# Antibody Fv variants against a rubrerythrin diiron-binding domain-containing protein

The target is a bacterial rubrerythrin diiron-binding domain-containing protein.

Target sequence: MTIQTASEGISFARELETKSADFYEQLAGKFPAQAETFRSYAAANKKHVTNIERAYYGVITDAIEGCYAFKLEPEQYPLDWELGEVPELSSVLAKALQNEETIVRFYKEAAEQSKGTMADVPRAFLLVARKHEERIEELKSLAARQ

Starting heavy and light chains, each numbered sequentially: VH: QVQLQESGPGLVKPSETLSLTCTVSGFSVSKYGWHWVRQAPGKGLEWLGVISTDGGIYYNTPFTSRLTISVDTSKNQFSLKLSSVTAADTAVYYCARGIDMAMDHWGQGTLVTVSS VL: EIVLTQSPDFQSVTPKEKVTITCRASQSVILLLHWYQQKPDQSPKLLIKHAKTLESGIPSRFSGSGSGTDFTLTINSLEAEDAATYYCQQAFSSPRTFGQGTKLEIK

A model of the two together, with the target as the first chain:
Amino acid sequence: MTIQTASEGISFARELETKSADFYEQLAGKFPAQAETFRSYAAANKKHVTNIERAYYGVITDAIEGCYAFKLEPEQYPLDWELGEVPELSSVLAKALQNEETIVRFYKEAAEQSKGTMADVPRAFLLVARKHEERIEELKSLAARQ
Amino acid sequence: QVQLQESGPGLVKPSETLSLTCTVSGFSVSKYGWHWVRQAPGKGLEWLGVISTDGGIYYNTPFTSRLTISVDTSKNQFSLKLSSVTAADTAVYYCARGIDMAMDHWGQGTLVTVSS
Amino acid sequence: EIVLTQSPDFQSVTPKEKVTITCRASQSVILLLHWYQQKPDQSPKLLIKHAKTLESGIPSRFSGSGSGTDFTLTINSLEAEDAATYYCQQAFSSPRTFGQGTKLEIK
Repeated sequence: MTIQTASEGISFARELETKSADFYEQLAGKFPAQAETFRSYAAANKKHVTNIERAYYGVITDAIEGCYAFKLEPEQYPLDWELGEVPELSSVLAKALQNEETIVRFYKEAAEQSKGTMADVPRAFLLVARKHEERIEELKSLAARQ
Repeated sequence: QVQLQESGPGLVKPSETLSLTCTVSGFSVSKYGWHWVRQAPGKGLEWLGVISTDGGIYYNTPFTSRLTISVDTSKNQFSLKLSSVTAADTAVYYCARGIDMAMDHWGQGTLVTVSS
Repeated sequence: EIVLTQSPDFQSVTPKEKVTITCRASQSVILLLHWYQQKPDQSPKLLIKHAKTLESGIPSRFSGSGSGTDFTLTINSLEAEDAATYYCQQAFSSPRTFGQGTKLEIK
């Protein structure tokens, strides 16, 4: 199930951001003391999709020659959104960190592969990657108190 | 200068409740996660549970029906109760501070013997 | 639950030698693997956190390596005071689990 077309790459990015938003909304419900932080992450995920889609649809009418922009294997970007029945804060932070690091790897590789073929889309991927890196630092700060 | 001191009876009869208290000095008990770990004589370390900074209390699966961990912020203490003890619960019991998802400070440990 | 398997269970070692202890996790714990030293009749002492980060006050002859499922604790020039039991511990998933321990004795 190799991701090859521009639309497949954008769809994968949308899916991962949507699942990430749902994950943090669930965490906000389970951890009242951190709920404001987790809800802000979910809101940021929705802005990431908007930013990527704005860049993509801004070039799509002229992007016929960029149709095969990627060679990405989803299996190399494993993401785990499952929570147990009684999740512990430290375990969910560990899982969040693992997922965020994978998301950063995805966006950086996607940006590198689409360089020169998808106009402003690679820049949008890198900007979103930086937003996830900022989140990683915040999550590490929370984890330091565990 | 974080210091942890376990206290409680060293001898408990079978079927009764083992009760221990960890007194914390140097920091507020509310600022960190706090763990209970035990070690049967000649055996390895066994994690029992934690009070996390979110106020949640989490137990190792085999102990969920018998173990109670509680906190008393006014005394800067946290406590362990283990009900229905048997000889298999004989161990040295440690309290420890959680930081960086590790346990960086440990109490000295207290031996609890379960015997008739 | 994540099982940690240490190797060896026991090793008799000569001072000044290099000692290697391994810890294998039944599933990835990324870098959330810690090492503890426990001397006879003492509490465990944190040596290394997050697989590789040496705790303050721990001698530089101790080092850690690895990620994912395979981890190593190394003592580069063993000293007599290093006779102890060593435990790995994962903090990726609840419940937290320890390896079975590796006992080092001086020859």

Binding has not been measured, and all structures and outcomes described here are computed predictions.

Variant 1. Heavy Thr53→Ser in CDR-H2, together with light Phe92→Tyr in CDR-L3, is predicted to leave the binder holding the target less tightly. In the starting design, heavy Thr53 rests against target Arg145 and hydrogen bonds to target Gln146, while light Phe92 covers target Ala94. The variant cannot be placed reliably on the target. Losing a methyl group at one site or adding a hydroxyl at the other could disturb the packing, but the effects cannot be separated. The starting design remains the current lead.

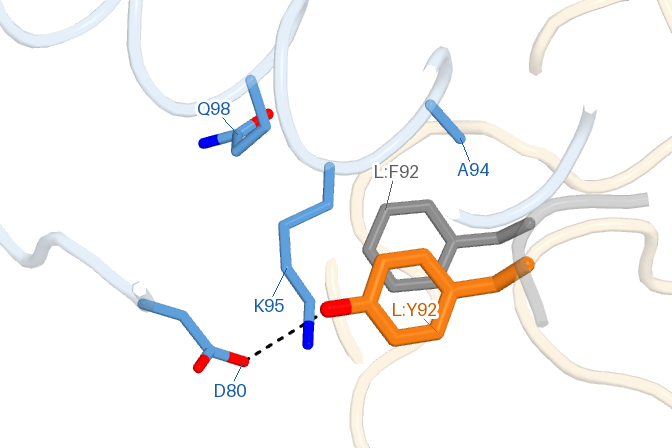
Light Phe92→Tyr, with the old side chain in gray, the new one in orange, and target Asp80, Ala94, Lys95 and Gln98 in blue. Dashes in these pictures mark polar contacts in a single prediction; a bond that most other predictions lack is treated as absent in the text.

Variant 2. Predicted binding after heavy Ser52→Tyr in CDR-H2 and light Phe92→Val is much weaker. Heavy Ser52 only grazes target Glu88 and Gln146 in the current lead, and the variant has no dependable bound structure. Tyrosine may be too large for the space that serine occupies, and valine may be too short to replace the ring over target Ala94. Neither substitution is kept.

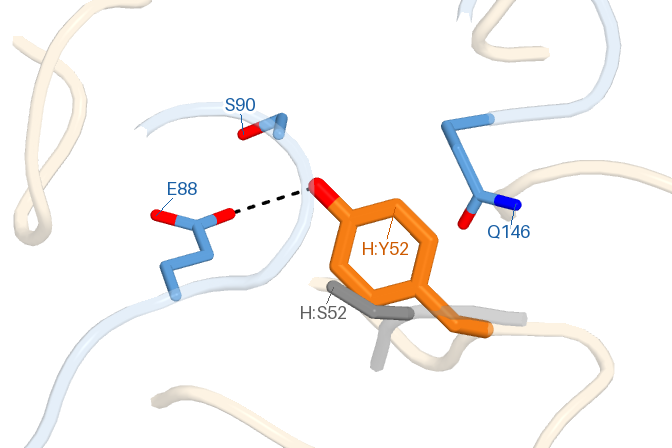
Heavy Ser52→Tyr with target Glu88, Ser90 and Gln146.

Variant 3. What light Arg96→Leu in CDR-L3 does, in the prediction, is sharply reduce binding. The arginine forms a salt bridge with target Glu88 and a hydrogen bond to target Ser90. A leucine side chain can make neither, and the variant finds no well-defined position on the target. As the only substitution here, it suggests that this acidic, polar patch needs a positively charged hydrogen bond donor. The current lead keeps its arginine.

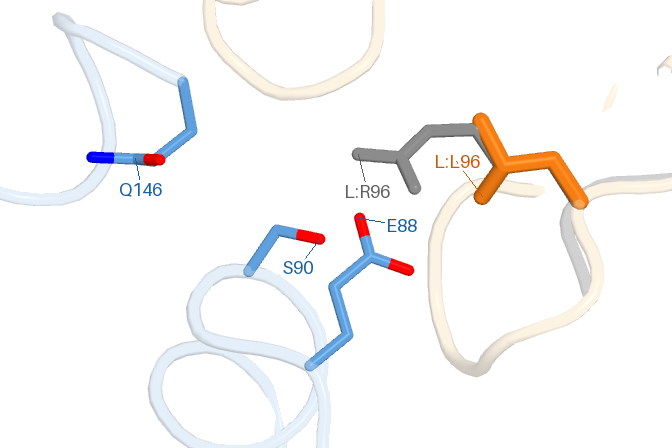
Light Arg96→Leu, overlaid on the earlier design's pose, with target Glu88, Ser90 and Gln146.

Variant 4. Expected affinity for the target after heavy Val50→Arg in CDR-H2 and light Phe92→Leu: reduced. Heavy Val50 lies at the edge of contact with target Glu88. An arginine could in principle pair with that glutamate, but the modelled complex is too uncertain to show it. The long, charged side chain may crowd light Arg96, which already serves that role, or leucine may cover target Ala94 less well than phenylalanine. Both substitutions are dropped.

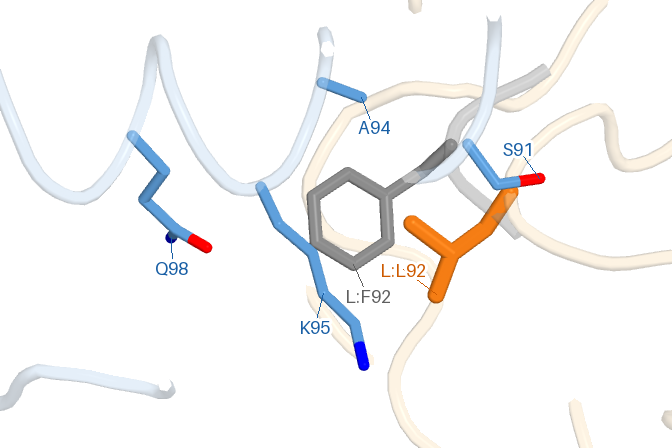
Light Phe92→Leu with target Ser91, Ala94, Lys95 and Gln98.

Variant 5. Within the binder, combining heavy Gly98→Arg in CDR-H3 with light Phe92→Tyr greatly decreases predicted affinity. Heavy Gly98 brushes target Arg145 and Gln146, and no trustworthy placement emerges for the variant. Arginine would bring bulk and a like charge close to target Arg145. The tyrosine also appears in variant 1, where the loss is smaller, which casts suspicion on the arginine without isolating it. The current lead stands.

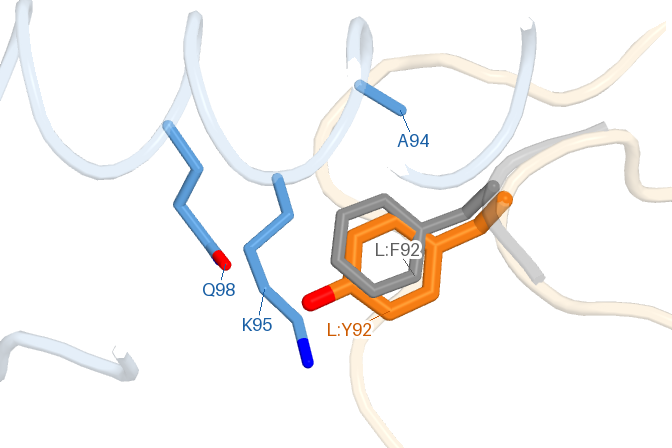
Light Phe92→Tyr, overlaid on the earlier design's pose, with target Ala94, Lys95 and Gln98.

Variant 6. Heavy Thr53→Trp with heavy Gly98→Ser is expected to leave the binder holding the target far less tightly. Both positions face target Arg145 and Gln146, at the end of the target chain. How the variant would sit is unresolved. Tryptophan lacks the threonine hydroxyl and needs much more room, while even serine could crowd a site occupied by glycine. The pair is not carried forward.

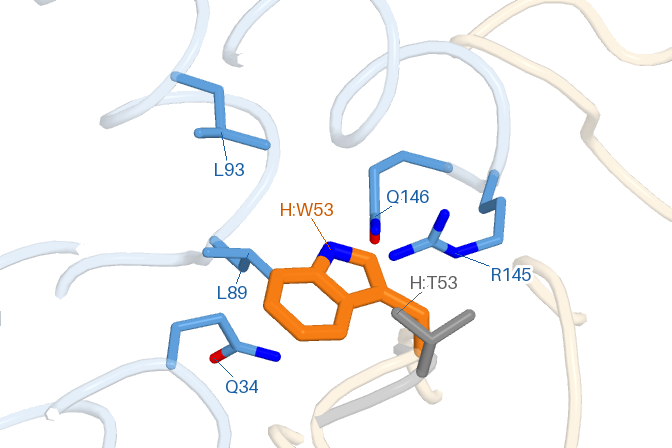
Heavy Thr53→Trp, overlaid on the earlier design's pose, with target Gln34, Leu89, Leu93, Arg145 and Gln146.

Variant 7. Computed binding after light Ser94→Asp in CDR-L3 is much weaker. The serine lies against target Glu88 and hydrogen bonds to it, and also makes a backbone hydrogen bond to target Ser91. The variant yields no reliable contacts to compare. The likely problem is a negative charge beside target Glu88, which would repel the glutamate and might compete for light Arg96. Serine stays.

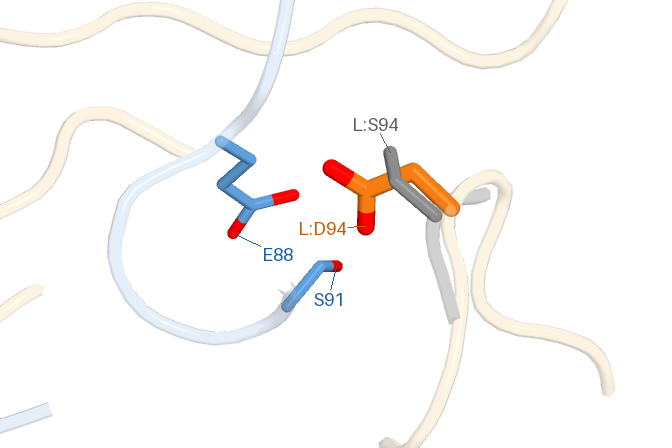
Light Ser94→Asp, overlaid on the earlier design's pose, with target Glu88 and Ser91.

Variant 8. What heavy Asp100→Leu in CDR-H3 does is greatly reduce predicted binding. The aspartate meets target Ala144 through a hydrogen bond between the two backbones, and the leucine variant has no clear binding position. Leucine could make the same bond, so that contact does not explain the loss. Aspartate may help shape the loop or complement the charge of nearby target Lys140. The current lead is unchanged.

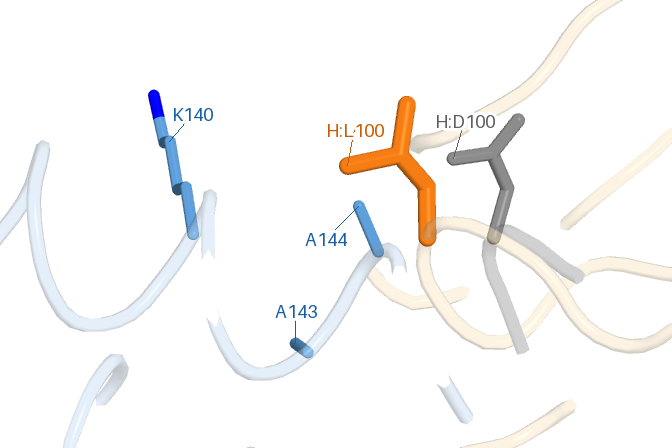
Heavy Asp100→Leu with target Lys140, Ala143 and Ala144.

Variant 9. Modelled affinity for the target after heavy Ile99→Gly in CDR-H3 and light Leu32→Ile in CDR-L1: improved. Heavy position 99 skims target Ala144 and Gln146 both before and after, with glycine also approaching target Ala143. Light position 32 stays against target Ala94. Elsewhere, heavy Met101 loses its packing with target Ser90, as does light Ser94 with target Glu88. These contacts do not account for the gain. Glycine may let CDR-H3 settle more easily against the end of the target, but neither substitution is tested alone. This variant becomes the current lead.

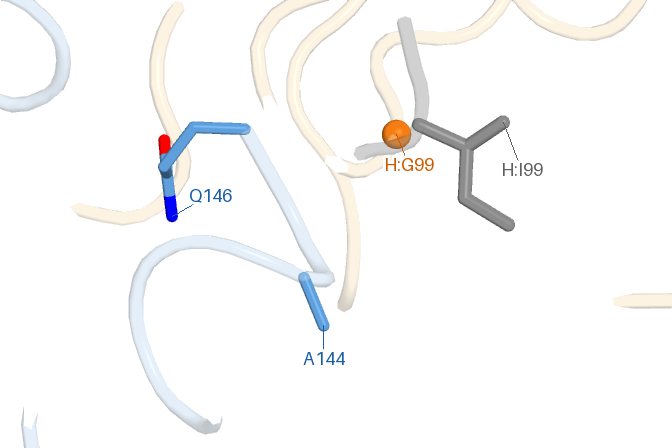
Heavy Ile99→Gly with target Ala144 and Gln146.

Variant 10. Within the binder, light Leu31→Phe in CDR-L1 greatly increases predicted affinity. Leucine makes no consistent contact with the target, whereas phenylalanine nestles against target Leu97, Glu101 and Lys140, all in helices. The larger, flat ring appears to reach a surface formed by the target leucine and the nonpolar stems of the two charged side chains. Light Ile30 also gains packing with target Leu97, and light Phe92 with target Gln98. These gains seem to outweigh the contacts lost between heavy Asp54 and target Leu89 and between heavy Tyr58 and target Val86. The phenylalanine joins the current lead.

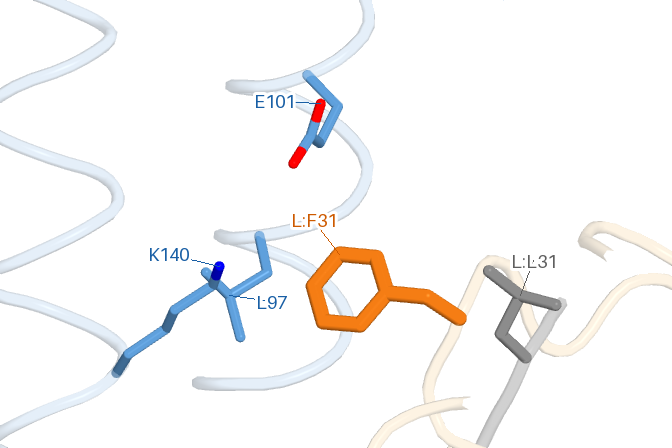
Light Leu31→Phe with target Leu97, Glu101 and Lys140.

Variant 11. Heavy Thr53→Ser, together with heavy Met101→Ile in CDR-H3, is predicted to loosen the binder's hold on the target. Serine preserves the hydrogen bond to target Gln146 but gives up threonine's packing against target Arg145 and Gln146. Isoleucine keeps methionine's contacts with target Ala94 and Ala143, but meets target Ser90 in place of Leu93. The light chain shifts too: its Phe31 trades target Leu97 and Glu101 for Gln98, its Ile30 leaves target Leu97, and its Phe92 picks up target Ser91 and Lys95. Poorer coverage of the target leucines may contribute to the loss, though either substitution could be responsible. Neither is kept.

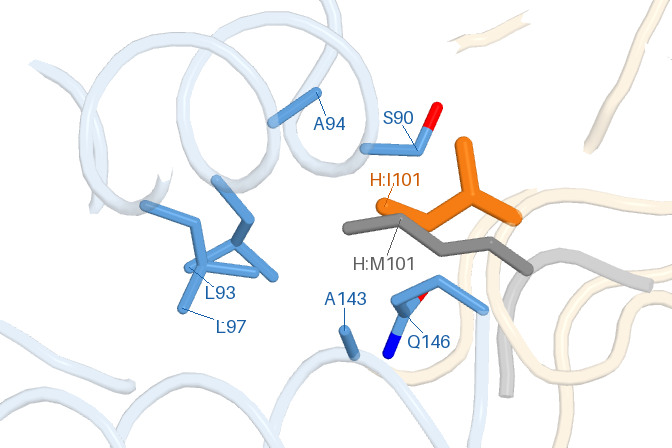
Heavy Met101→Ile with target Ser90, Leu93, Ala94, Leu97, Ala143 and Gln146.

Variant 12. Predicted binding after heavy Lys31→Leu in CDR-H1 and light Ile32→Leu is stronger. Heavy position 31 has only glancing contact with target Arg145 as either residue, and light position 32, now back to its starting leucine, still rests on target Ala94. Heavy Met101 regains target Ser90 and loses Ala94. Such small shifts explain little. Removing a positive charge near target Arg145 may relieve repulsion, but that effect is not separated from the light chain substitution. Both pass into the current lead.

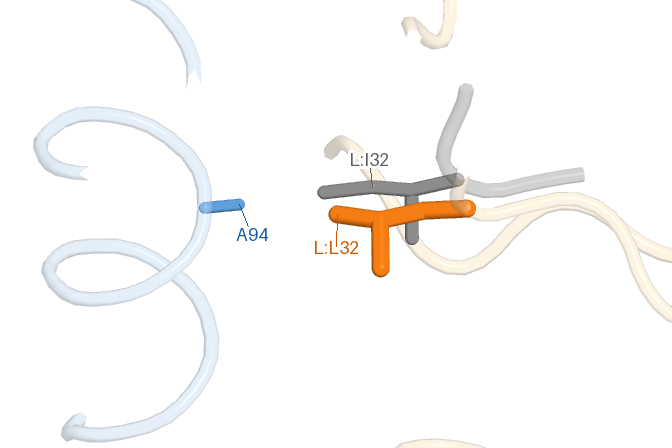
Light Ile32→Leu with target Ala94.

Variant 13. What heavy Tyr32→Glu in CDR-H1 does is sharply reduce modelled binding. Tyrosine lies against target Arg145, whereas glutamate only grazes target Ala144, Arg145 and Gln146 and forms no salt bridge. The backbone hydrogen bond between heavy Gly33 and target Arg145 disappears, along with heavy Thr53's packing against target Gln146 and heavy Tyr58's hydrogen bond to the backbone of target Pro87. A broad ring apparently supports this arginine, and the contacts around it, better than an opposite charge does. Tyrosine stays.

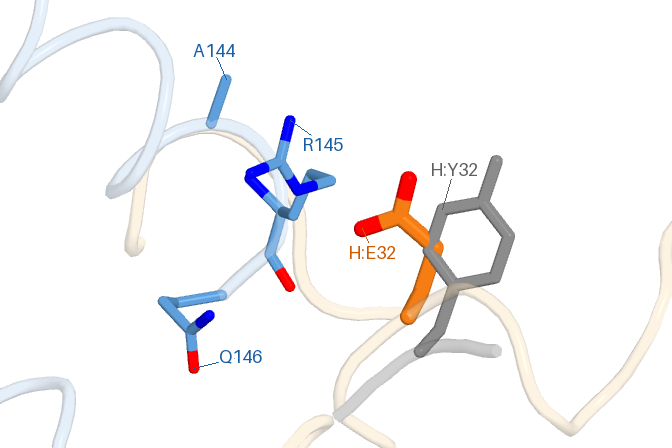
Heavy Tyr32→Glu with target Ala144, Arg145 and Gln146.

Variant 14. Expected affinity for the target after light Leu32→Trp and light Phe92→Leu: greatly reduced. Tryptophan keeps the contact with target Ala94 and extends to Leu97, while light Ile30 and Phe31 both lose target Leu97, and light Phe31 also loses target Lys140. Leucine at light position 92 merely brushes target Ser91 and Ala94, where phenylalanine covers target Ala94 and Gln98. Gains elsewhere, including a hydrogen bond from light Ser94 to target Glu88, do not compensate. The tryptophan may displace its neighbours while the leucine leaves a gap. The current lead stands.

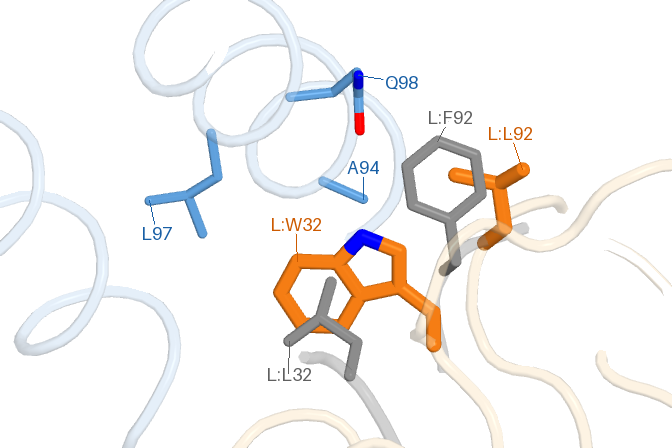
Light Phe92→Leu and light Leu32→Trp with target Ala94, Leu97 and Gln98.

Variant 15. Within the binder, pairing heavy Tyr32→Phe with heavy Asp100→Arg greatly decreases computed affinity. Phenylalanine still lies against target Arg145, and arginine retains the backbone hydrogen bonds to target Ala143 and Ala144. Only the packing of heavy Thr53 against target Gln146 is lost, which hardly explains so large a drop. Repulsion between the new arginine and target Lys140 is plausible and would fit the preference for aspartate in variant 8, but the missing tyrosine hydroxyl may also matter. Both substitutions are dropped.

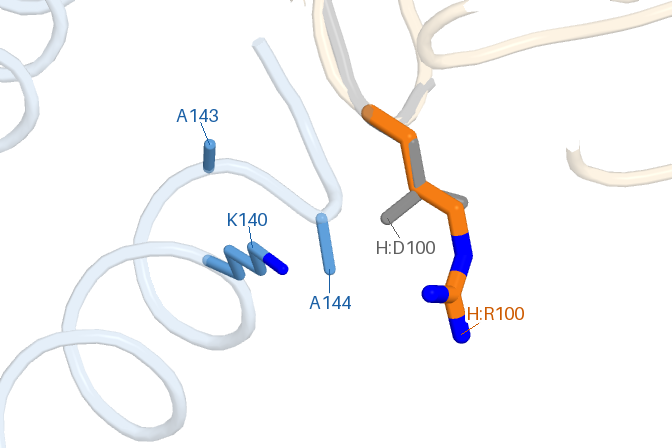
Heavy Asp100→Arg with target Lys140, Ala143 and Ala144.

Variant 16. Heavy Gly99→Thr with light Leu32→Phe is predicted to leave the binder holding the target much less tightly. Threonine, like glycine, makes only marginal contact with target Ala143, Ala144 and Gln146. Phenylalanine reaches across target Ala94 to Leu97, and the pattern of variant 14 returns: light Ile30 loses target Leu97, and light Phe31 loses target Leu97 and Lys140, despite the same gains elsewhere. The repetition suggests that an aromatic ring at light position 32 competes with its neighbours, although threonine may also restrict CDR-H3. Neither is carried forward.

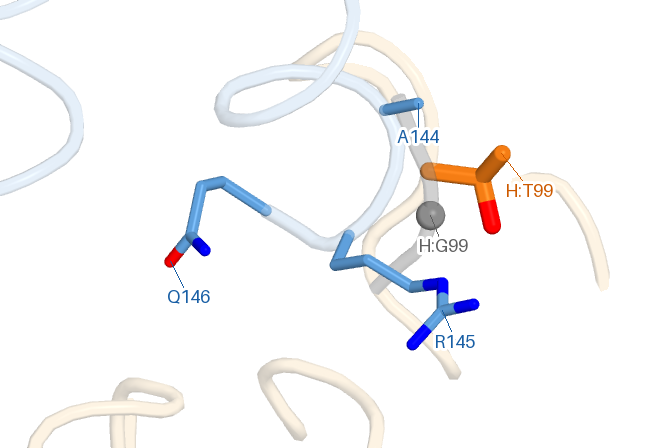
Heavy Gly99→Thr with target Ala144, Arg145 and Gln146.

Variant 17. Modelled binding after heavy Met101→His is much weaker. Methionine fits among target Ser90, Leu93 and Ala143, while the histidine variant cannot be positioned with any certainty. A rigid, polar ring is probably a poor match for a largely nonpolar site that a flexible side chain can follow. The current lead keeps methionine.

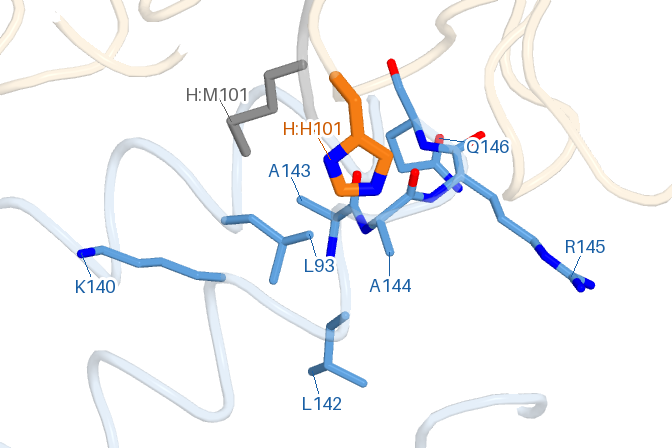
Heavy Met101→His, overlaid on the earlier design's pose, with target residues including Leu93, Lys140, Ala143 and Gln146.

The best design overall is variant 12, which is predicted to bind far more strongly than the starting design and has a confidently modelled interface. It differs from the start by heavy Lys31→Leu, heavy Ile99→Gly and light Leu31→Phe.

Final sequences: VH: QVQLQESGPGLVKPSETLSLTCTVSGFSVSLYGWHWVRQAPGKGLEWLGVISTDGGIYYNTPFTSRLTISVDTSKNQFSLKLSSVTAADTAVYYCARGGDMAMDHWGQGTLVTVSS VL: EIVLTQSPDFQSVTPKEKVTITCRASQSVIFLLHWYQQKPDQSPKLLIKHAKTLESGIPSRFSGSGSGTDFTLTINSLEAEDAATYYCQQAFSSPRTFGQGTKLEIK

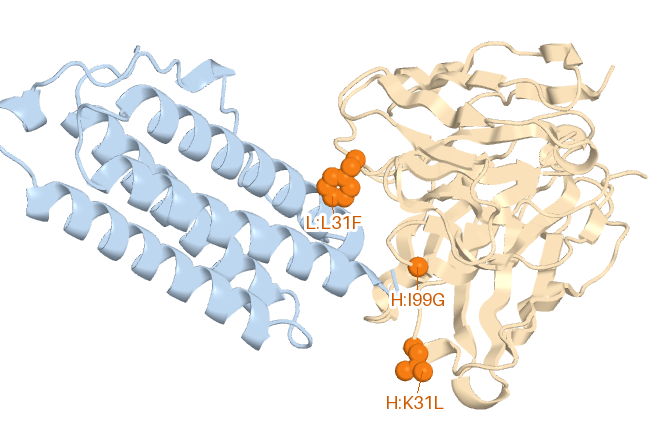
The whole final complex, with the target in pale blue, the binder in pale orange and the side chains that differ from the start as orange spheres.

Against this target, the predictions favor nonpolar coverage of the helical surface. The clearest gain comes from an aromatic ring at light position 31, reaching target Leu97, Glu101 and Lys140. Beside it, light Ile30 covers target Leu97 and Gln98, and a medium aliphatic residue at light position 32 suits target Ala94. Flexible heavy Met101 fits against target Leu93 and Ala143. Light Phe92 also seems worth keeping, although it is only ever replaced alongside another residue.

At the target's loops, the predictions favor specific partners. Target Glu88 and Ser90 call for arginine at light position 96, with heavy Tyr58 against target Pro87 and Glu88. The end of the target chain is held by an aromatic ring at heavy position 32, a small hydroxyl-bearing threonine at heavy position 53, and backbone hydrogen bonds from heavy Gly33 and Asp100, where the aspartate side chain also appears to matter. Glycine at heavy positions 98 and 99 and leucine at heavy position 31 are favored on the evidence of paired substitutions only.

The predictions argue against acidic residues at light position 94 or heavy position 32, leucine in place of light Arg96 or heavy Asp100, and histidine at heavy position 101. With less certainty, they also argue against aromatic rings at light position 32 and bulky side chains at heavy positions 50, 52, 53 and 98.